A binder for this site on an EthD domain-containing protein has to cover aromatic and aliphatic side chains while accommodating the charged residues beside them, across both helix and strand.

Target: MIKVVAVIKAKPELSREEFLHFWNVEHPDYVRKLPGILRYRQNPAIDHRKPWPYSGMAELWFASVADVKVAYEGPEGKELFDHEHHFLADMEWFLAEEVDVPLTPGE

Starting nanobody: EVQLVESGGGLVQPGRSLTLSCAASGFSIIFYTMGWYRQAPGKQRELVAAIANKKPEYADSVKGRFTISRDNAKNSIYLQMNSLRPEDTALYYCAAFFPNFEDPDYWGQGTQVTVSS

In silico complex, binder last:
């Protein structure tokens, strides 16, 4: 199980409402088309009085690194990145593994 | 169809500059590590420069003289070559490889750079 972690910054000219419409409402249709996608989560930065360093973070699960490659090298990946240009000023990413850390030691 | 197309090669005098370009089509370079390789006659192909996300890396022989850059919106990478030397004479190739894969997935046809008096 491999996770794509994408950390994003909204275009500064967009209101938070406009940004979330692109991301929460429009963008999922592009993600659903990715071959091999197993799970998708969006984590918008909460509305807060002081600015956060990022607008949010997305998580996309795949079975393997090879499956990530297949998903993003095809036309579905291109369409997804083209859609991101409407609302993202910046996107950084890395491939991650999850480590499950129990809160009760020894369990 | 996936293609990497290099351009900008030519014949130049020592100490001069050239800019190489590589345009990708048929895939997005955004998740790829992009690189420039070169092969001089009778020598093995060697990595010149690579860029993953925003972090460039260079062969020791070109540090301080060459600069790799990427433009994801134009689906292209560039190699700015300054202070060219005769030993930089080679066929220069653009290449793309996905993270955790050791070999490039895609190669261009190459563009010749000749540095001669």
């Amino acid at each position: 199980m491999i996770k794509v972690v994408a950390v994003i910054k909204a275009k500064p000219e967009l209101s938070r409402e406009e940004f979330l419409h692109f991301w929460n409402v429009e963008h999922p249709d592009y993600v659903r088309k990715l071959p091999g996608i197993l799970r998708y989560r969006q984590n918008p930065a909460i509305d807060h009085r002081k600015p956060w360093p990022y607008s949010g973070m997305a998580e996309l699960w795949f079975a393997s690194v090879a499956d990530v490659k297949v998903a993003y090298e095809g036309p579905e990946g291109k369409e997804l990145f083209d859609h991101e240009h409407h609302f993202l000023a910046d996107m950084e990413w890395f491939l991650a593994e999850e480590v499950d850390v129990p809160l009760t030691p020894g369990e | 169809e996936v293609q990497l197309v290099e351009s900008g090669g030519g014949l130049v005098q020592p100490g001069r500059s050239l800019t190489l370009s590589c345009a990708a089509s048929g895939f997005s370079i955004i998740f790829y590590t992009m690189g420039w390789y070169r092969q001089a006659p009778g020598k093995q192909r060697e990595l010149v420069a690579a860029i993953a996300n925003k972090k460039p890396e260079y062969a020791d022989s070109v540090k301080g003289r060459f600069t790799i850059s990427r433009d994801n919106a134009k689906n292209s990478i560039y190699l700015q070559m300054n202070s060219l030397r005769p030993e930089d004479t080679a066929l220069y190739y653009c290449a793309a490889f996905f993270p955790n894969f050791e070999d490039p997935d895609y190669w261009g046809q190459g563009t010749q750079v000749t540095v001669s008096s």

Every structure and binding outcome here is computed rather than measured. Numbering is sequential along each chain, with no antibody scheme. All mutations are in the binder, and each variant is compared with the template, the best design so far.

Problem: What happens with Asn53 to Met in CDR2 and Phe98 to Leu in CDR3?

Solution: The pair is predicted to be harmful. In the template, Asn53 hydrogen-bonds to target Trp93, and Phe98 rests against target Val65, Val68 and Lys69. The variant has no reliable pose, so its contacts cannot be compared.

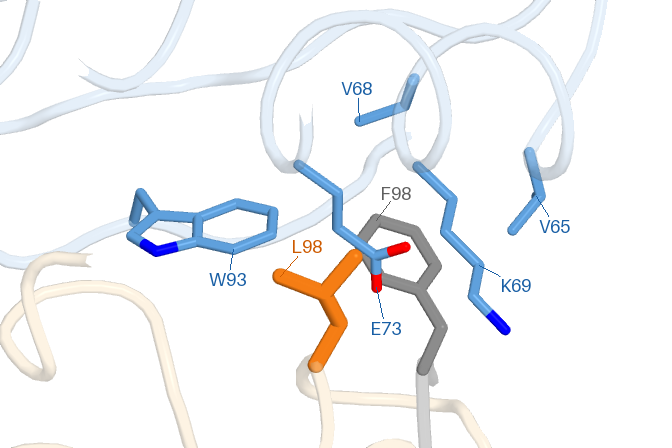
Phe98 to Leu, with the old side chain gray, the new one orange, and target residues including Val65, Val68 and Lys69 blue. In every panel, a dashed line is a polar contact in that particular model; only those that persist from model to model count as bonds in the text.

Problem: How does Asn53 to Gln fare?

Solution: It is predicted to be helpful and enters the template. Both amides lie against target Trp93 and hydrogen-bond to its backbone and side chain. The contacts do not explain the gain, though glutamine's extra reach may ease the geometry.

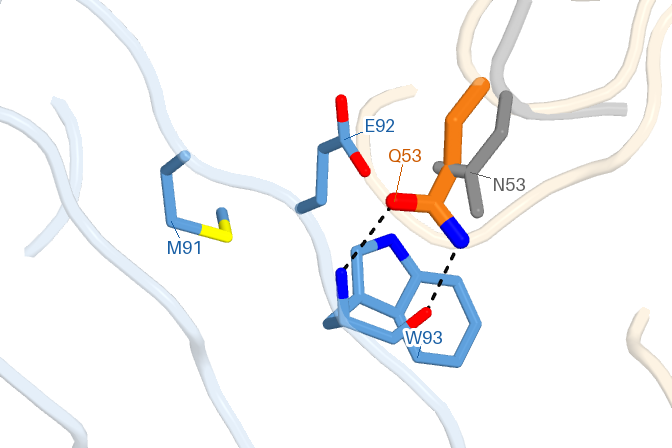
Asn53 to Gln beside target Met91, Glu92 and Trp93.

Problem: What of Phe98 to Val with Asn100 to Gln, both in CDR3?

Solution: The prediction is that they are very harmful. No dependable complex emerges. Asn100 only grazes target Val65, so losing the Phe98 ring from the helix is the likelier cause.

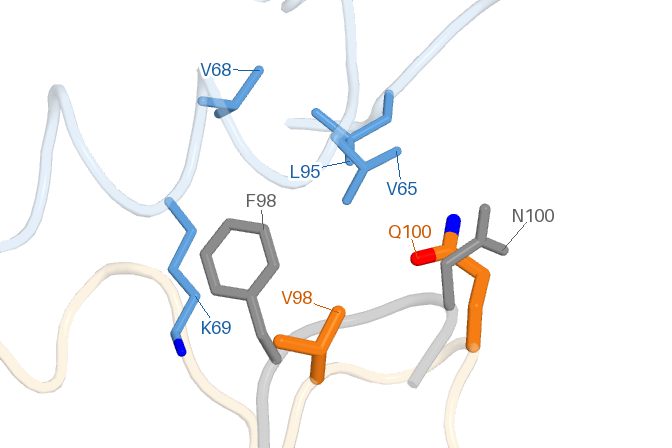
Phe98 to Val and Asn100 to Gln, laid onto the template's pose near target Val65, Val68 and Leu95.

Problem: What follows from Phe31 to Met in CDR1 with Asn100 to Leu?

Solution: Predicted to be very helpful, both are carried forward. Met31 keeps the ring's contacts with target Tyr72 and Trp93 and adds Phe81, while Leu100 brushes target Val65 and Leu95. Binder Ser28 gains a backbone-to-backbone hydrogen bond with target Glu73, although binder Asp105 loses its salt bridge to target Lys69. Flexible methionine may fit better among the aromatics, but either mutation could be responsible.

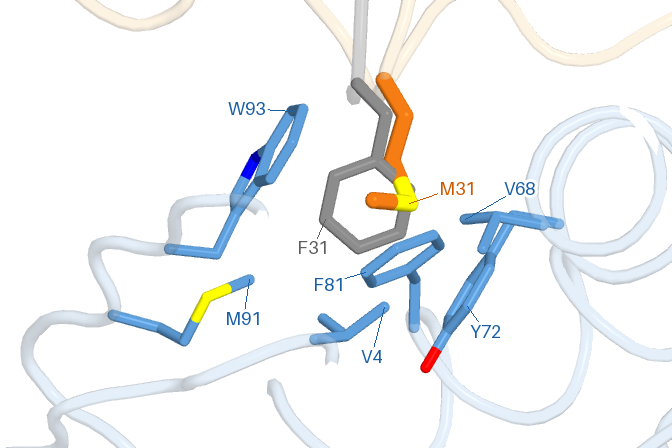
Phe31 to Met among target Tyr72, Phe81 and Trp93.

Problem: How do Gln53 to Arg and, in CDR3, Asp105 to Tyr perform?

Solution: Together they are predicted to be very harmful. Arg53 forms a salt bridge with target Glu92 but gives up the hydrogen bonds to Trp93, possibly a poor trade. Tyr105 touches target Lys69 as aspartate does, and binder Phe101 loses contact with target Ala66.

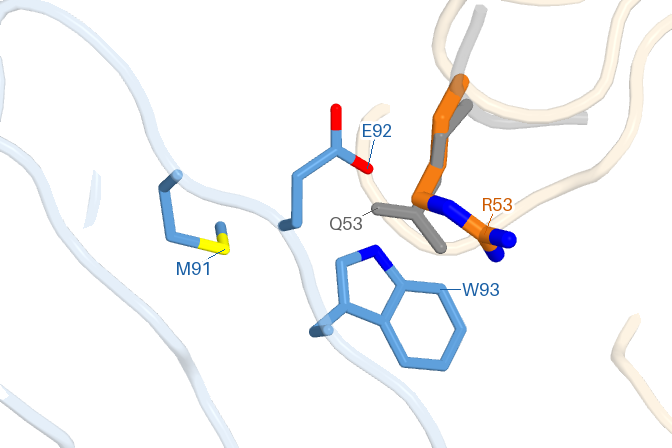
Gln53 to Arg near target Glu92 and Trp93.

Problem: What if CDR1 takes Ile30 to Trp and Met31 to Trp?

Solution: This variant is predicted to be very harmful. Trp30 keeps target Phe81 and adds Met91, while Trp31 gains target Val4 and Met91 but leaves Phe81. The Asp105 salt bridge returns, yet binder Ser28 loses its bond to target Glu73, and binder Tyr32 comes off target Lys69. The bulky rings may displace the loop.

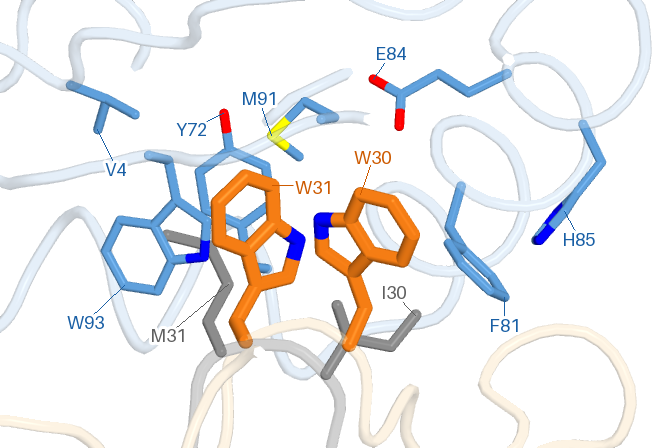
Ile30 to Trp and Met31 to Trp amid target Tyr72, Phe81, Met91 and Trp93.

Problem: What comes of Ser28 to Arg in CDR1 with Phe98 to Glu?

Solution: A very harmful effect is predicted, and the binder cannot be placed with confidence. In the template, Ser28 sits against target Glu73, and Phe98 covers target Val65 and Val68. A carboxylate probably suits those valines poorly, though arginine may also contribute.

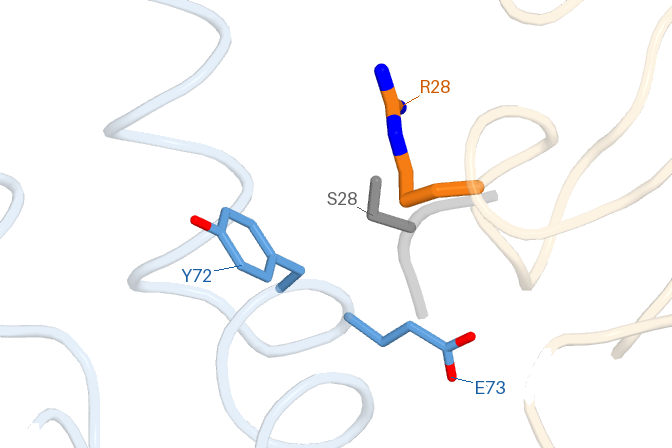
Ser28 to Arg beside target Tyr72 and Glu73.

Problem: How does CDR3 respond to Phe97 to Gln and Phe101 to Tyr?

Solution: The pair is predicted to be helpful, and both join the template. Neither residue at 97 touches the target steadily. Tyr101 keeps target Val65 and Lys69 but drops Ala66, and binder Tyr106 gains a hydrogen bond to Lys69. The benefit may therefore come from how the loop settles.

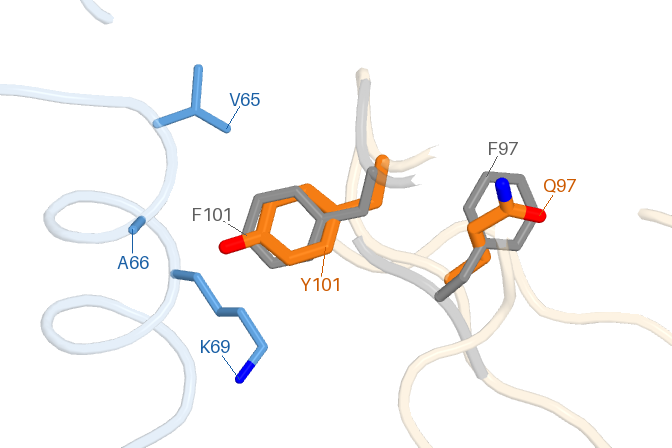
Phe97 to Gln and Phe101 to Tyr, with target Val65, Ala66 and Lys69.

Problem: What does Gln53 to Gly do?

Solution: It is predicted to be harmful. Without a side chain, the position loses its packing and hydrogen bonds with target Trp93, which probably explains the decline.

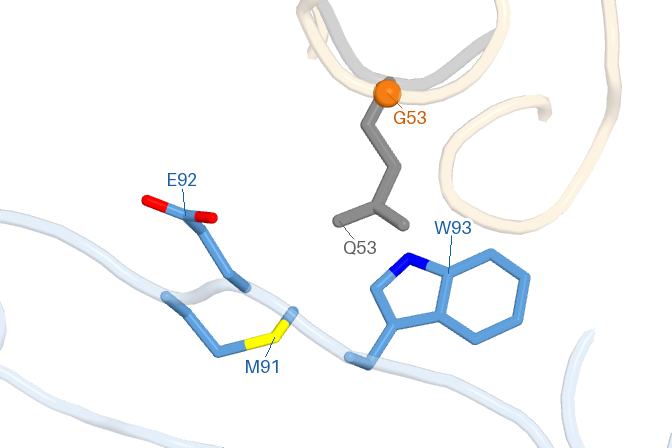
Gln53 to Gly opposite target Met91, Glu92 and Trp93.

Problem: What about Phe27 to Tyr in CDR1 with Gln53 to Thr?

Solution: This combination is predicted to be very harmful. Tyr27 keeps target Glu73 and adds Gly74, while binder Ser28 loses its packing against Glu73. Thr53 only skims target Trp93, suggesting that the short, branched side chain cannot reproduce glutamine's hydrogen bonds.

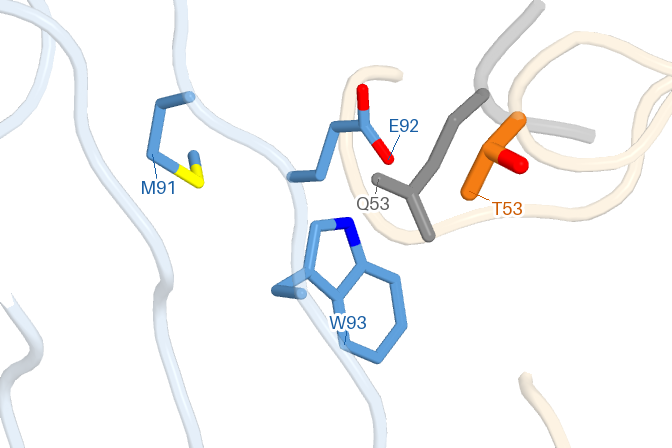
Gln53 to Thr near target Glu92 and Trp93.

Problem: How do Ile30 to Val and Gln53 to Asn compare with the template?

Solution: They are predicted to be harmless but bring no gain, so the template stays. Val30 still reaches target Phe81. Asn53 retains only the bond to the target Trp93 backbone, and binder Lys54 loses its salt bridge to target Glu92. The contacts leave unclear why these losses are tolerated.

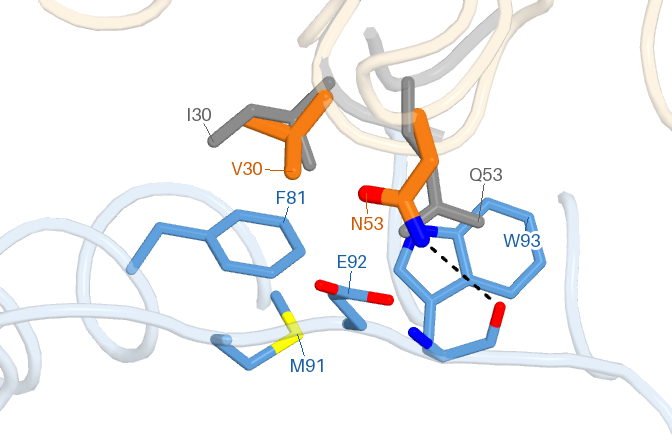
Ile30 to Val and Gln53 to Asn, with target Phe81, Glu92 and Trp93.

Problem: What results from Phe27 to Tyr with Tyr106 to Leu in CDR3?

Solution: The predicted effect is harmful. Tyr27 stays against target Glu73, but Leu106 has no hydroxyl to bond with target Lys69 and Glu73. Binder Ser28 also shifts from Glu73 to target Phe81. New contacts, including a backbone hydrogen bond from binder Ile30 to target Trp93, apparently fail to compensate.

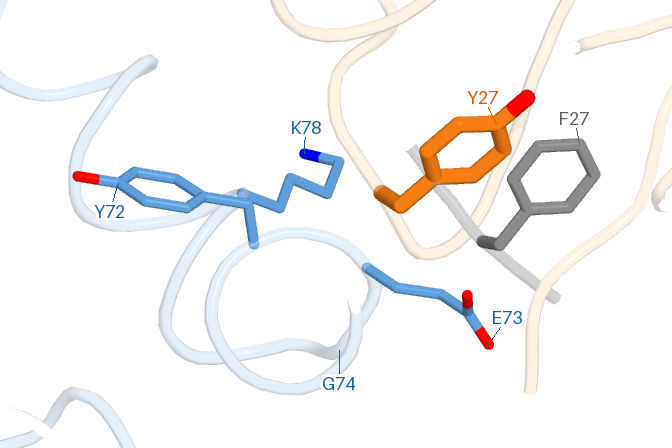
Phe27 to Tyr near target Glu73 and Gly74.

Problem: What does Asp105 to Tyr do alone?

Solution: It is predicted to be harmless, ranking about level, and is not kept. Either side chain leans on target Lys69, and binder Leu100 now nestles against target Val65 and Leu95. This points to Arg53 as the trouble in the earlier pairing, although the template has since changed.

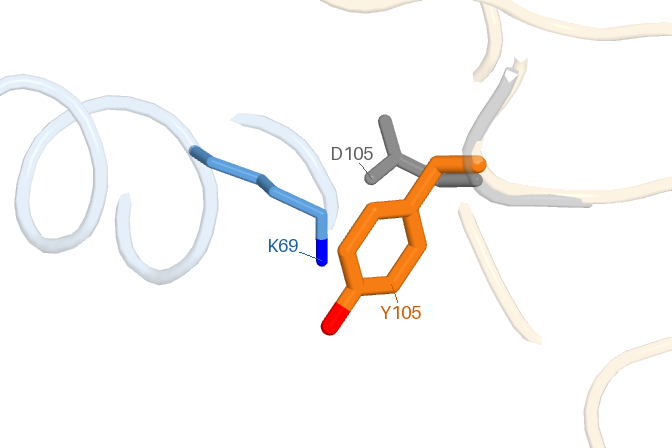
Asp105 to Tyr beside target Lys69.

Problem: How do Phe27 to Glu and Tyr106 to Asn fare?

Solution: They are predicted to be very harmful. Glu27 replaces a neutral ring with a negative charge beside target Glu73, probably repelling it. Asn106 loses tyrosine's bonds to target Lys69 and Glu73, and binder Ser28 also lets go of Glu73, though the Asp105 salt bridge returns.

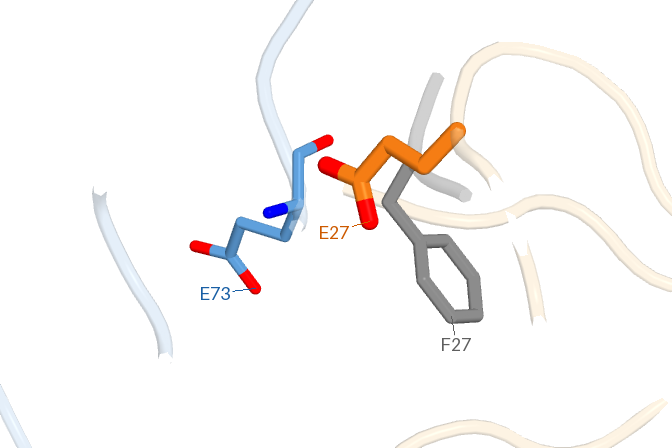
Phe27 to Glu beside target Glu73.

Problem: What is the effect of Gln53 to His?

Solution: Histidine is predicted to be harmful. It still lies against target Trp93 but makes neither of glutamine's hydrogen bonds, suggesting that packing alone is insufficient here.

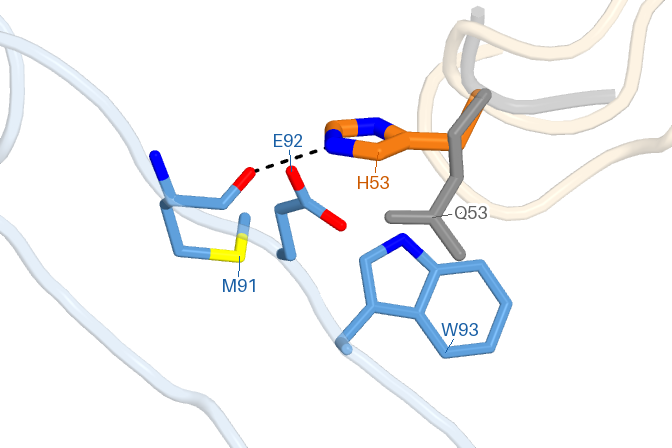
Gln53 to His near target Met91, Glu92 and Trp93.

Problem: What happens with Phe98 to Thr and Tyr101 to Phe?

Solution: Predicted to be very harmful, the pair leaves the binder's placement uncertain. Both template rings contact target Val65 and Lys69. Since earlier templates dock with Phe101, suspicion falls mainly on small, polar Thr98.

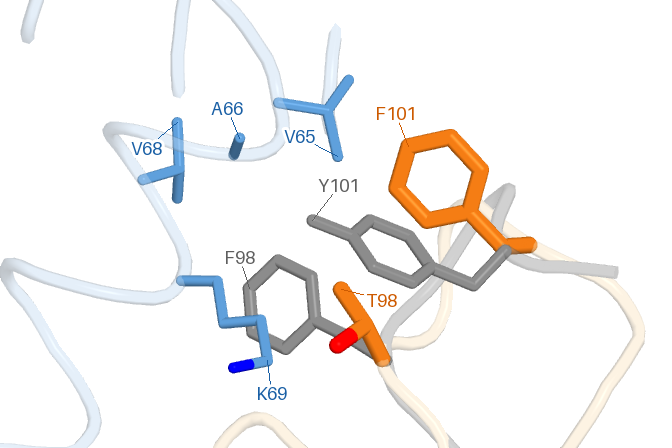
Phe98 to Thr and Tyr101 to Phe, laid onto the template's pose near target Val65, Val68 and Lys69.

Problem: What comes of Met31 to Gly with Phe98 to Tyr?

Solution: The variant is predicted to be very harmful and yields no trustworthy pose. Glycine removes the side chain that meets target Tyr72 and Trp93, while tyrosine may bring a hydroxyl against target Val65 and Val68. Either could account for the loss.

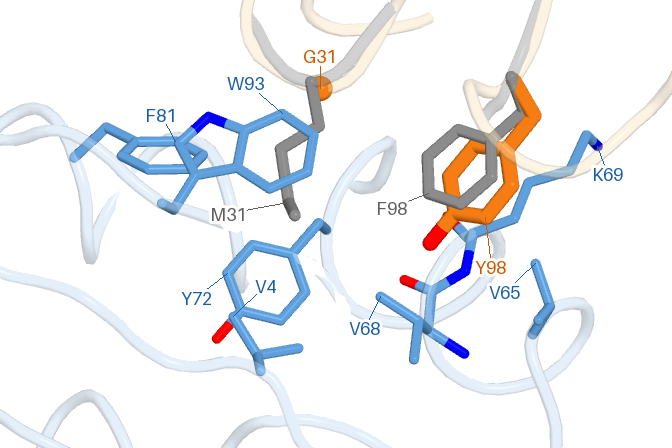
Met31 to Gly and Phe98 to Tyr, laid onto the template's pose near target Val68, Tyr72 and Trp93.

The best design overall is predicted to be far better than the start. It carries Phe31 to Met, Asn53 to Gln, Phe97 to Gln, Asn100 to Leu and Phe101 to Tyr.

Final sequence: EVQLVESGGGLVQPGRSLTLSCAASGFSIIMYTMGWYRQAPGKQRELVAAIAQKKPEYADSVKGRFTISRDNAKNSIYLQMNSLRPEDTALYYCAAQFPLYEDPDYWGQGTQVTVSS

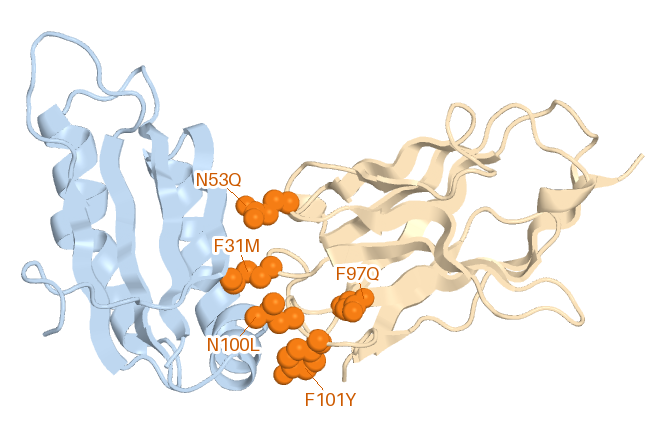
The final complex, with the target pale blue, the binder pale orange and the side chains that differ from the start as orange spheres.

The predictions favor a binder with well-fitted hydrophobic side chains bordered by hydrogen bonds. Binder Phe98 and Tyr101 cover the target helix around Val65 and Lys69, while medium-sized Ile30 and Met31, along with Pro99, meet the target's Tyr72, Phe81 and Trp93. On the strand, they favor an amide at binder position 53, preferably glutamine, bonding to target Trp93, with binder Lys54 pairing with target Asp90 and Glu92. Target Glu73 takes hydrogen bonds from the binder's Ser28 backbone, Tyr32 and Tyr106, whereas a salt bridge from position 105 appears dispensable.

The predictions disfavor losing the amide at 53. On the evidence of paired mutations only, they also disfavor replacing Phe98 or Tyr106, putting tryptophans at both 30 and 31, and placing a negative charge beside target Glu73.